# Reading a nanobody interface on a DUF5615 protein

The starting design is a nanobody set against a helix and neighboring loops of a DUF5615 domain-containing protein from Phyllobacteriaceae. Every structure and outcome here is a computer prediction, not a laboratory measurement.

Target sequence, possibly one domain of the protein: MRYLVDECLGHSIVRNLREAGHDVKWVGESSGGIPDEMVLAWSVDENRILLTQDFDFGELIFGRGYHAIGVVIIQIADFSGSWEEIAAATMKRLADLQQGFAGHLTVFGRDRVKSRSLPAL

Starting nanobody: QVQLQESGGGLVQAGGSLRLSCAASGSTSSIVASGWYRQAPGKEREFVAAIMRSGLTLYADSVKGRFTISRDNAKNTVYLQMNSLKPEDTAVYYCAVLADGGRWYMYWGQGTQVTVSS

Computed backbone of the complex, before any changes:
Amino acid sequence: MRYLVDECLGHSIVRNLREAGHDVKWVGESSGGIPDEMVLAWSVDENRILLTQDFDFGELIFGRGYHAIGVVIIQIADFSGSWEEIAAATMKRLADLQQGFAGHLTVFGRDRVKSRSLPAL
Amino acid sequence: QVQLQESGGGLVQAGGSLRLSCAASGSTSSIVASGWYRQAPGKEREFVAAIMRSGLTLYADSVKGRFTISRDNAKNTVYLQMNSLKPEDTAVYYCAVLADGGRWYMYWGQGTQVTVSS
């Protein structure tokens, strides 16, 4: 998969995605904050699924009409355990769900998933 | 490093037009996105428009159909054509670019004032 990972997701998620063979760009490798509109536009321009914890991306898309390839909001606080246990559980959920990411806003935590079709371009 | 210089702001009557320019210098080959934000007194900075390296454009709903973003790659310059201006368009307009130089950098211009009188 081709991903753009928002700054709020940790280095551990990014590393595990890259080790699994995904093409990952990470906002956290920036020297300063990048506005959400630019993050979203960048994900579209490079044909990447956006991974984030920030529900504000949902409002940009559905409330303000911005475009996306696919957006995944991960509720990391839903997970428990060591760092490594959280990363492993997150990676398993991503692998199980990833075929449904394109064209959708997907919100998942430990036990739940919700998906909503993105507005037509 | 990327440096940005906005120009083209000014005073215009409602219904009029202005064209803003943003000239980029320095490591301009690393620019992946360029855009405009604006900030009215007492309000938060808000998104106006962006143009991607691919040529894909995005607009805020409040300006769609009235504003057009464009780019001249030979001049490393991004333009914002603003038509059918309204008093609520009054703001300082900031050029912004996202650059990929191995690390991600967001650069901002110093802003240009646009004032639309009724």
């Amino acid at each position: 998969m081709r991903y753009l990972v928002d700054e709020c997701l940790g280095h551990s998620i990014v590393r595990n995605l890259r080790e699994a063979g995904h093409d990952v760009k990470w906002v956290g490798e920036s020297s300063g904050g990048i506005p959400d509109e630019m993050v979203l536009a960048w994900s579209v321009d490079e044909n990447r699924i956006l991974l984030t914890q920030d529900f504000d991306f949902g409002e940009l898309i559905f409330g303000r009409g911005y475009h996306a390839i696919g957006v995944v909001i991960i509720q990391i606080a839903d997970f428990s355990g060591s760092w490594e246990e959280i990363a492993a559980a997150t990676m398993k959920r991503l692998a199980d769900l990833q075929q449904g990411f394109a064209g959708h806003l997907t919100v998942f935590g430990r036990d739940r998933v919700k998906s909503r079709s993105l507005p037509a371009l | 490093q990327v440096q940005l210089q906005e120009s083209g702001g000014g005073l215009v009557q409602a219904g009029g037009s202005l064209r803003l320019s943003c000239a980029a210098s320095g490591s301009t080959s690393s620019i992946v996105a360029s855009g405009w934000y604006r900030q009215a007194p007492g309000k938060e900075r808000e998104f106006v428009a962006a143009i991607m390296r691919s040529g894909l454009t995005l607009y805020a709903d409040s300006v769609k159909g009235r504003f057009t973003i464009s780019r001249d790659n030979a001049k490393n310059t991004v333009y914002l054509q603003m038509n059918s201006l309204k008093p609520e368009d009054t703001a300082v307009y900031y050029c912004a670019v996202l650059a990929d130089g191995g690390r991600w950098y967001m650069y901002w211009g110093q802003g240009t004032q646009v004032t639309v009188s009724s």

Numbering runs sequentially along each chain, without an antibody scheme.

The nanobody's CDR2 lies along the target helix, with Met52 against the target's Ala41 and Asp45, and Ser54 hydrogen-bonded to Asp45. CDR3 covers the target's Ile34, Met38 and Trp42 and reaches the loop around Ser30. The framework joins in, with the binder's Tyr37 hydrogen-bonded to the target's Glu37 and its Phe47 against the target's Tyr66.

## 1. M52K

What happens when lysine replaces Met52 in CDR2? The design is expected to be a weaker binder, so the starting design stays. Methionine rests on the target's Ala41 and Asp45, whereas lysine yields no reliable pose. A positive charge near aspartate looks attractive, but this site may favor a neutral side chain that can lie against the helix.

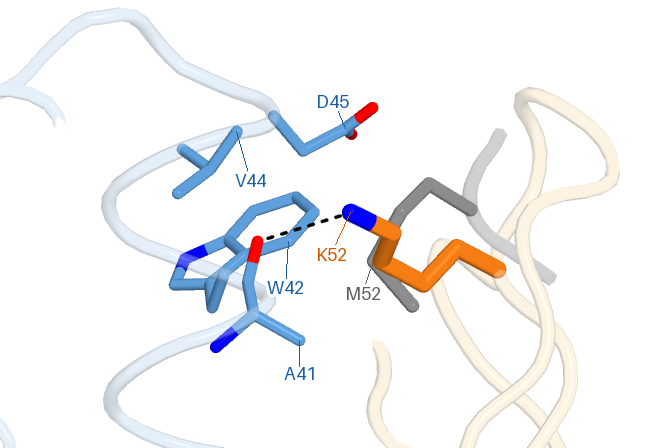
M52K beside the target's Ala41, Trp42 and Asp45, with the old side chain gray, the new one orange and target residues blue. Only one of the repeated predictions is pictured each time, with dashes for its possible hydrogen bonds; the text goes by what most predictions agree on, which may be fewer bonds.

## 2. V32I

How does V32I, one extra carbon in CDR1, fare? A stronger binder is expected, and the edit is carried forward. Valine only grazes the target's Trp42 and Asp45, while isoleucine settles against Trp42. Better nonpolar contact with that ring probably explains the gain, which comes even though the binder's Asp100 loses its salt bridge to the target's Lys25.

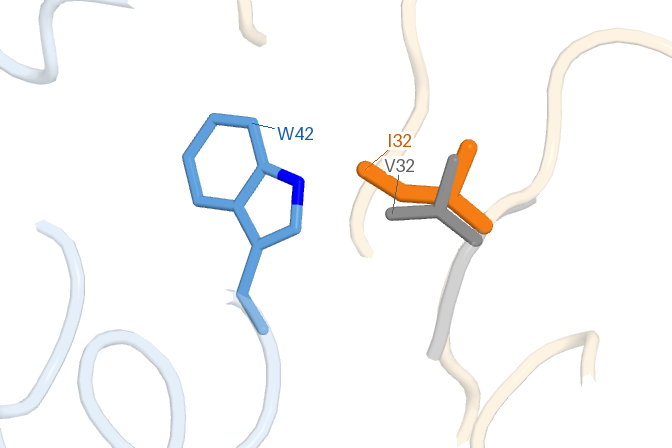
V32I next to the target's Trp42.

## 3. S54E

Can glutamate stand in for Ser54 in CDR2? This design is expected to be a much weaker binder than the best design so far, and serine stays. Its hydrogen bond to the target's Asp45 gives way to a complex that cannot be placed with confidence. Glutamate probably brings like charges together while removing a hydroxyl that can donate a hydrogen bond.

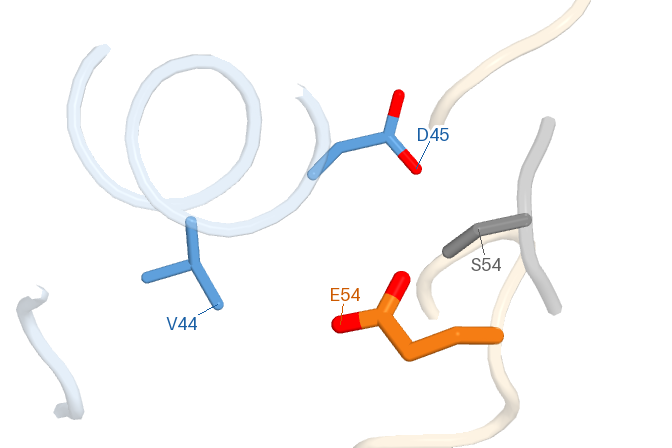
S54E with the target's Val44 and Asp45.

## 4. L58R

What about arginine for Leu58, further along CDR2? The expectation is a far weaker binder, so the edit is dropped. Leucine lies against the target's Glu37 and Tyr66, but arginine leaves the pose uncertain. Despite the nearby acid, a long charged side chain seems a poor substitute for compact nonpolar packing.

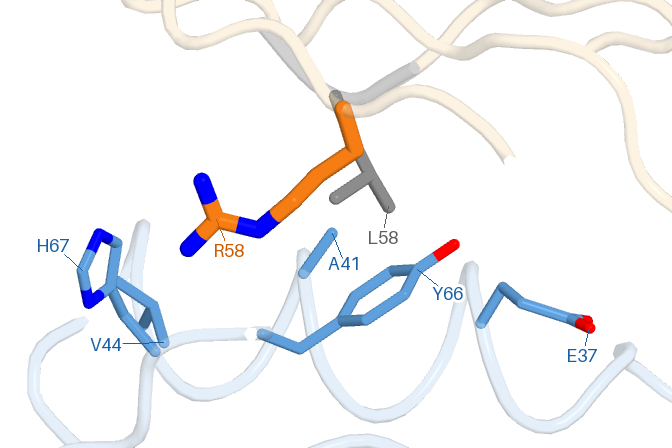
L58R among the target's Glu37, Ala41, Val44 and Tyr66.

## 5. W104Y

What follows from exchanging Trp104 in CDR3 for tyrosine? The result is expected to be a stronger binder and becomes the best design so far. Tryptophan spreads over the target's Lys25, Val27, Glu29, Ser30 and Trp42 and hydrogen-bonds to the backbone of Trp26.

Tyrosine keeps only the packing on Glu29, Ser30 and Trp42, but its backbone hydrogen-bonds to the backbones of the target's Glu29 and Ser31. The binder's Leu56 also gains contact with the target's Asp45. The smaller ring may let the two loops pair more closely.

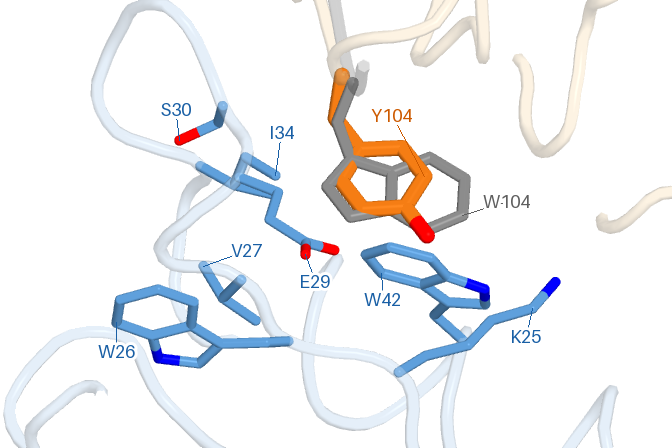
W104Y with the target's Trp26, Glu29, Ser30 and Trp42.

## 6. R103F

Does it matter if the neighboring Arg103 becomes phenylalanine? The design is expected to bind about as well, and arginine is retained. Arginine touches the target's Glu29 and hydrogen-bonds to the backbone of Ser30, while phenylalanine lies across Glu29, Ser30 and Ser31. The added packing may offset the lost bond, suggesting that a positive charge is optional here.

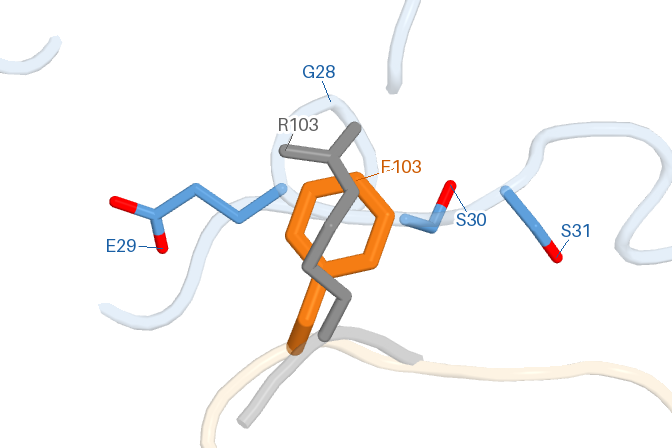
R103F along the target's Glu29, Ser30 and Ser31.

## 7. L98R

How does the design respond to arginine in place of Leu98 in CDR3? It is expected to be a much weaker binder, and leucine stays. Leucine sits on the target's Ile34 and Trp42, and with arginine no dependable pose emerges. The likely cost is stripping water from a charged group to bury it against a hydrophobic patch.

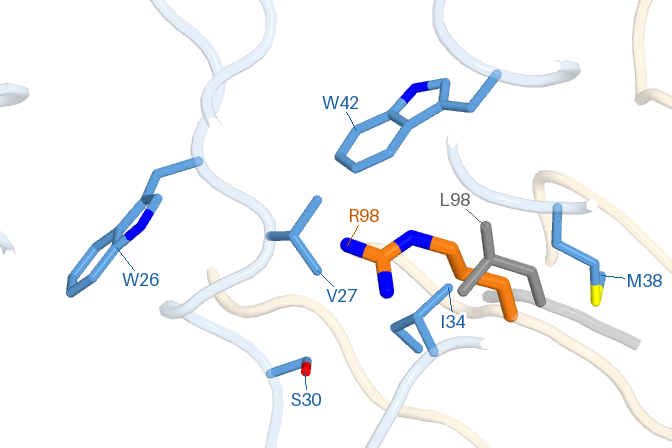
L98R near the target's Ile34, Met38 and Trp42.

## 8. M52L

Is leucine interchangeable with Met52? This edit is expected to give a far weaker binder and is set aside. In the best design so far, methionine reaches the target's Ala41, Trp42 and Asp45. Leucine misses Trp42, and the binder's Arg103 loses contact with the target's Glu29. Taken with the lysine result, this suggests a need for a side chain that is both neutral and slender, though the contacts hardly explain so large a drop.

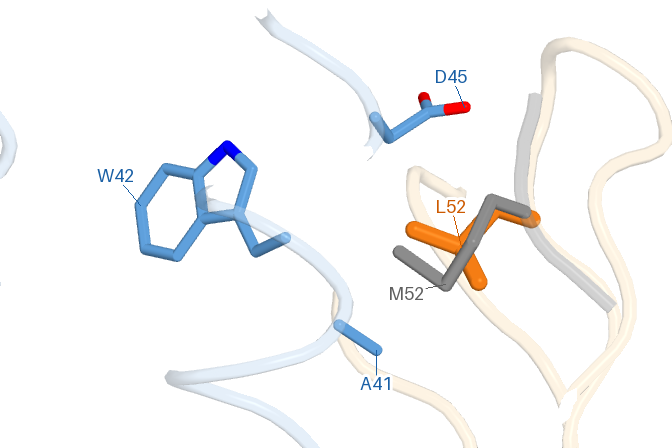
M52L against the target's Ala41, Trp42 and Asp45.

## 9. Y104L

What if Tyr104 becomes leucine? A weaker binder is expected, so tyrosine remains. The backbone bonds to the target's Glu29 and Ser31 survive, as does packing on Ser30 and Trp42, but the side chain trades Glu29 for Ile34.

Elsewhere, the binder's Leu58 gains the target's Ala41 and its Asp100 regains the salt bridge to Lys25, while its Leu56 loses the target's Asp45. Backbone pairing alone thus seems insufficient, and a single flat ring may fit better than either leucine or tryptophan.

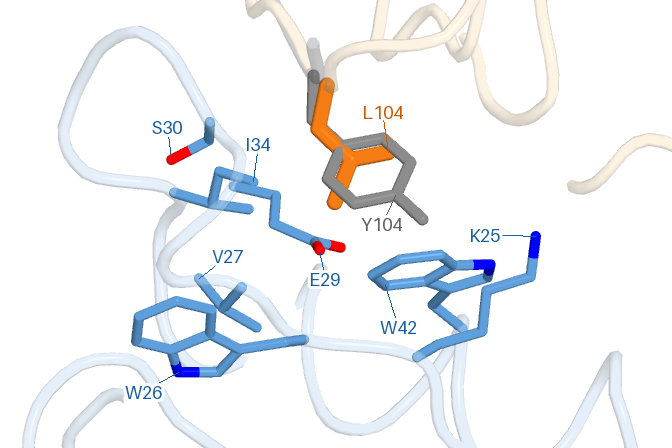
Y104L with the target's Glu29, Ser30, Ile34 and Trp42.

## 10. R53L

Where does replacing Arg53 in CDR2 with leucine lead? The design is expected to be a much weaker binder, and the edit is discarded. Arginine only brushes the target's Asp45. Leucine makes no consistent contact, and the nanobody shifts its pose. So little direct contact cannot account for the loss, but arginine may support the loop's shape or attract this acidic surface from a distance.

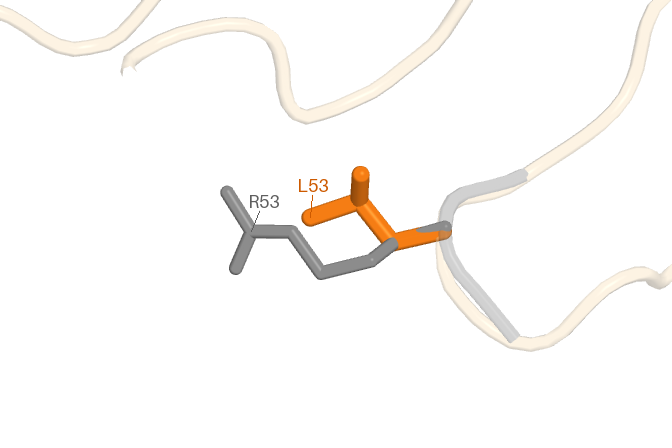
R53L with the previous binder overlaid on the new pose and no target residue near enough to draw.

## 11. I32Y

How does tyrosine compare with Ile32 in CDR1? It is expected to make a weaker binder, so isoleucine stays. Packing on the target's Trp42 is exchanged for a hydrogen bond to its Lys25. An exposed polar bond competes with water and may not repay the lost packing. Valine seems too short for this spot and tyrosine too large.

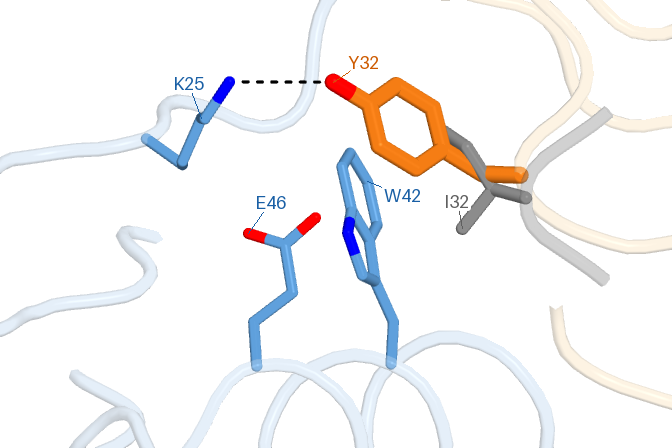
I32Y with the target's Lys25, Trp42 and Glu46.

## 12. G35V

What comes of giving the binder's Gly35, in CDR1, a valine side chain? The expected result is a weaker binder, and glycine is kept. Valine presses on the target's Met38, which glycine scarcely reaches. However, the binder's Arg103 loses the target's Glu29, and its Met106 loses the target's Ile34. The added bulk may disturb how CDR3 sits, costing more than the new contact provides.

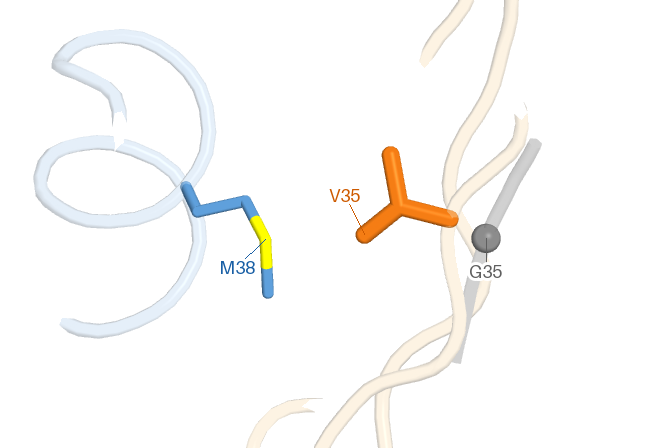
G35V next to the target's Met38.

## 13. S54T

How does threonine do in place of Ser54? Little change in binding is expected, and the design keeps serine. Serine bonds to the target's Asp45 through both side chain and backbone. Threonine gives up the backbone bond but still hydrogen-bonds to Asp45 and also packs against it. Alongside the glutamate result, this points to a small hydroxyl-bearing side chain as the useful feature.

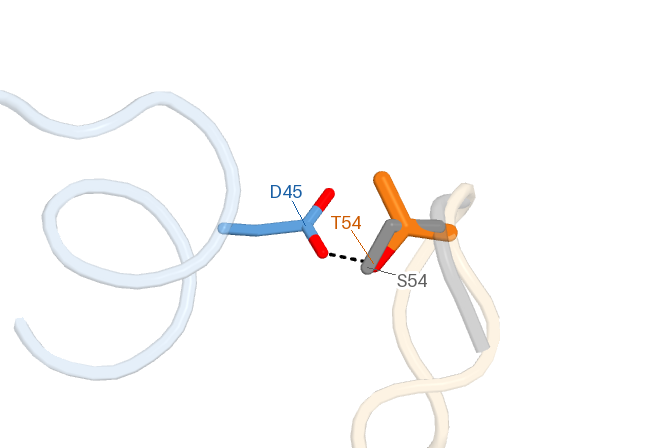
S54T beside the target's Asp45.

## 14. Y59F

Does removing the hydroxyl from Tyr59 in CDR2 make a difference? The design is expected to be neither a stronger nor a weaker binder, so tyrosine stays. Both residues only skim the target's Tyr66, which suggests that the hydroxyl contributes little to this interface.

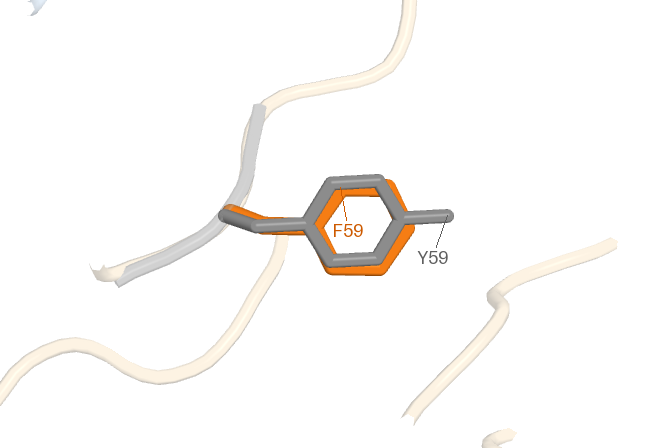
Y59F, with no target residue close enough to appear.

## 15. A50I

What happens when Ala50 in CDR2 grows to isoleucine? This design is expected to be a stronger binder, and the edit is carried forward. Alanine touches the target's Met38, and isoleucine extends that packing to Glu37. The binder's Trp108 also regains contact with the target's Pro35. Unlike the binder's position 35, this site appears to have spare room for a branched nonpolar side chain.

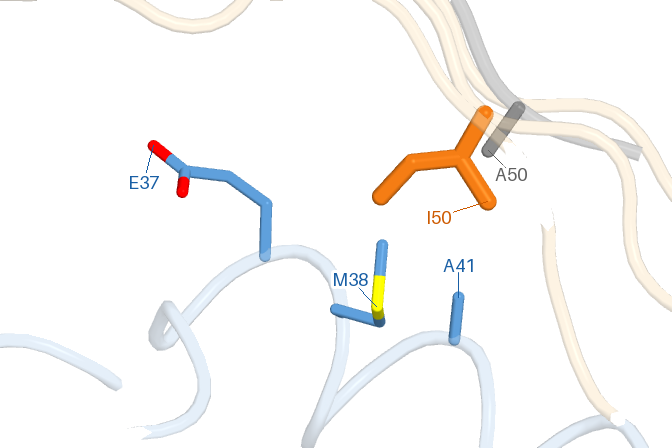
A50I with the target's Glu37, Met38 and Ala41.

## 16. L58Y

How does tyrosine fare in place of Leu58? It is expected to yield a weaker binder than the best design so far, so leucine remains. Leucine rests on the target's Tyr66, whereas tyrosine lies against Ala41 and Val44 instead. Together with the arginine result, this suggests that a compact nonpolar side chain best maintains the Tyr66 contact.

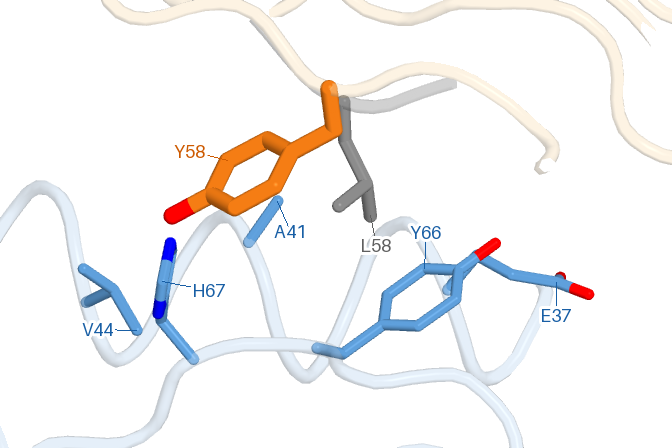
L58Y among the target's Ala41, Val44 and Tyr66.

## What this target wants from a binder

The best design overall combines V32I/A50I/W104Y. It has a confidently predicted interface and is expected to be a much stronger binder than the starting design.

Final nanobody: QVQLQESGGGLVQAGGSLRLSCAASGSTSSIIASGWYRQAPGKEREFVAIIMRSGLTLYADSVKGRFTISRDNAKNTVYLQMNSLKPEDTAVYYCAVLADGGRYYMYWGQGTQVTVSS

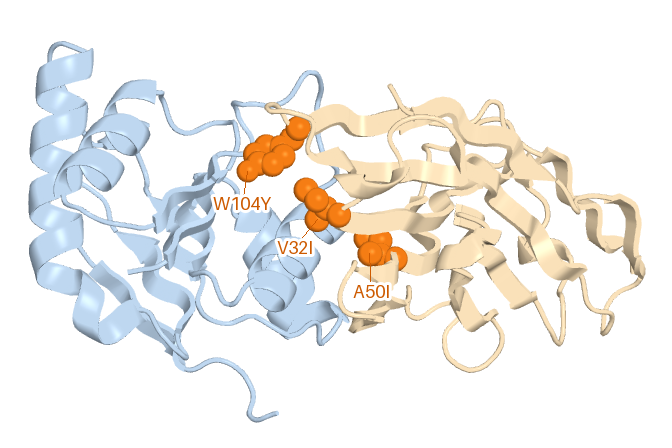
The whole final complex, with the target pale blue, the binder pale orange and the side chains that differ from the start as orange spheres.

The predictions favor closely fitted nonpolar side chains over the target's Ile34, Met38, Ala41 and Trp42. On the binder, that means isoleucine at 32 and 50, flexible methionine at 52 and leucine at 98, with another leucine at 58 against the target's Tyr66. The binder's Tyr37, Phe47, Met106 and Trp108 also contribute contacts, though no edit tests them.

At the polar edges, the predictions favor serine or threonine at binder position 54 for the target's Asp45, and tyrosine at 104, whose backbone pairs with the target's Glu29 and Ser31. They also favor keeping the binder's Arg53 despite its slight contact, while positions 59 and 103 tolerate phenylalanine.

They argue against positive charges at binder positions 52, 58 and 98, an acid at 54, leucine at 52, and extra bulk at 32, 35 or 58 beyond what the final design carries. A new contact appears to help only when it preserves the fit around it.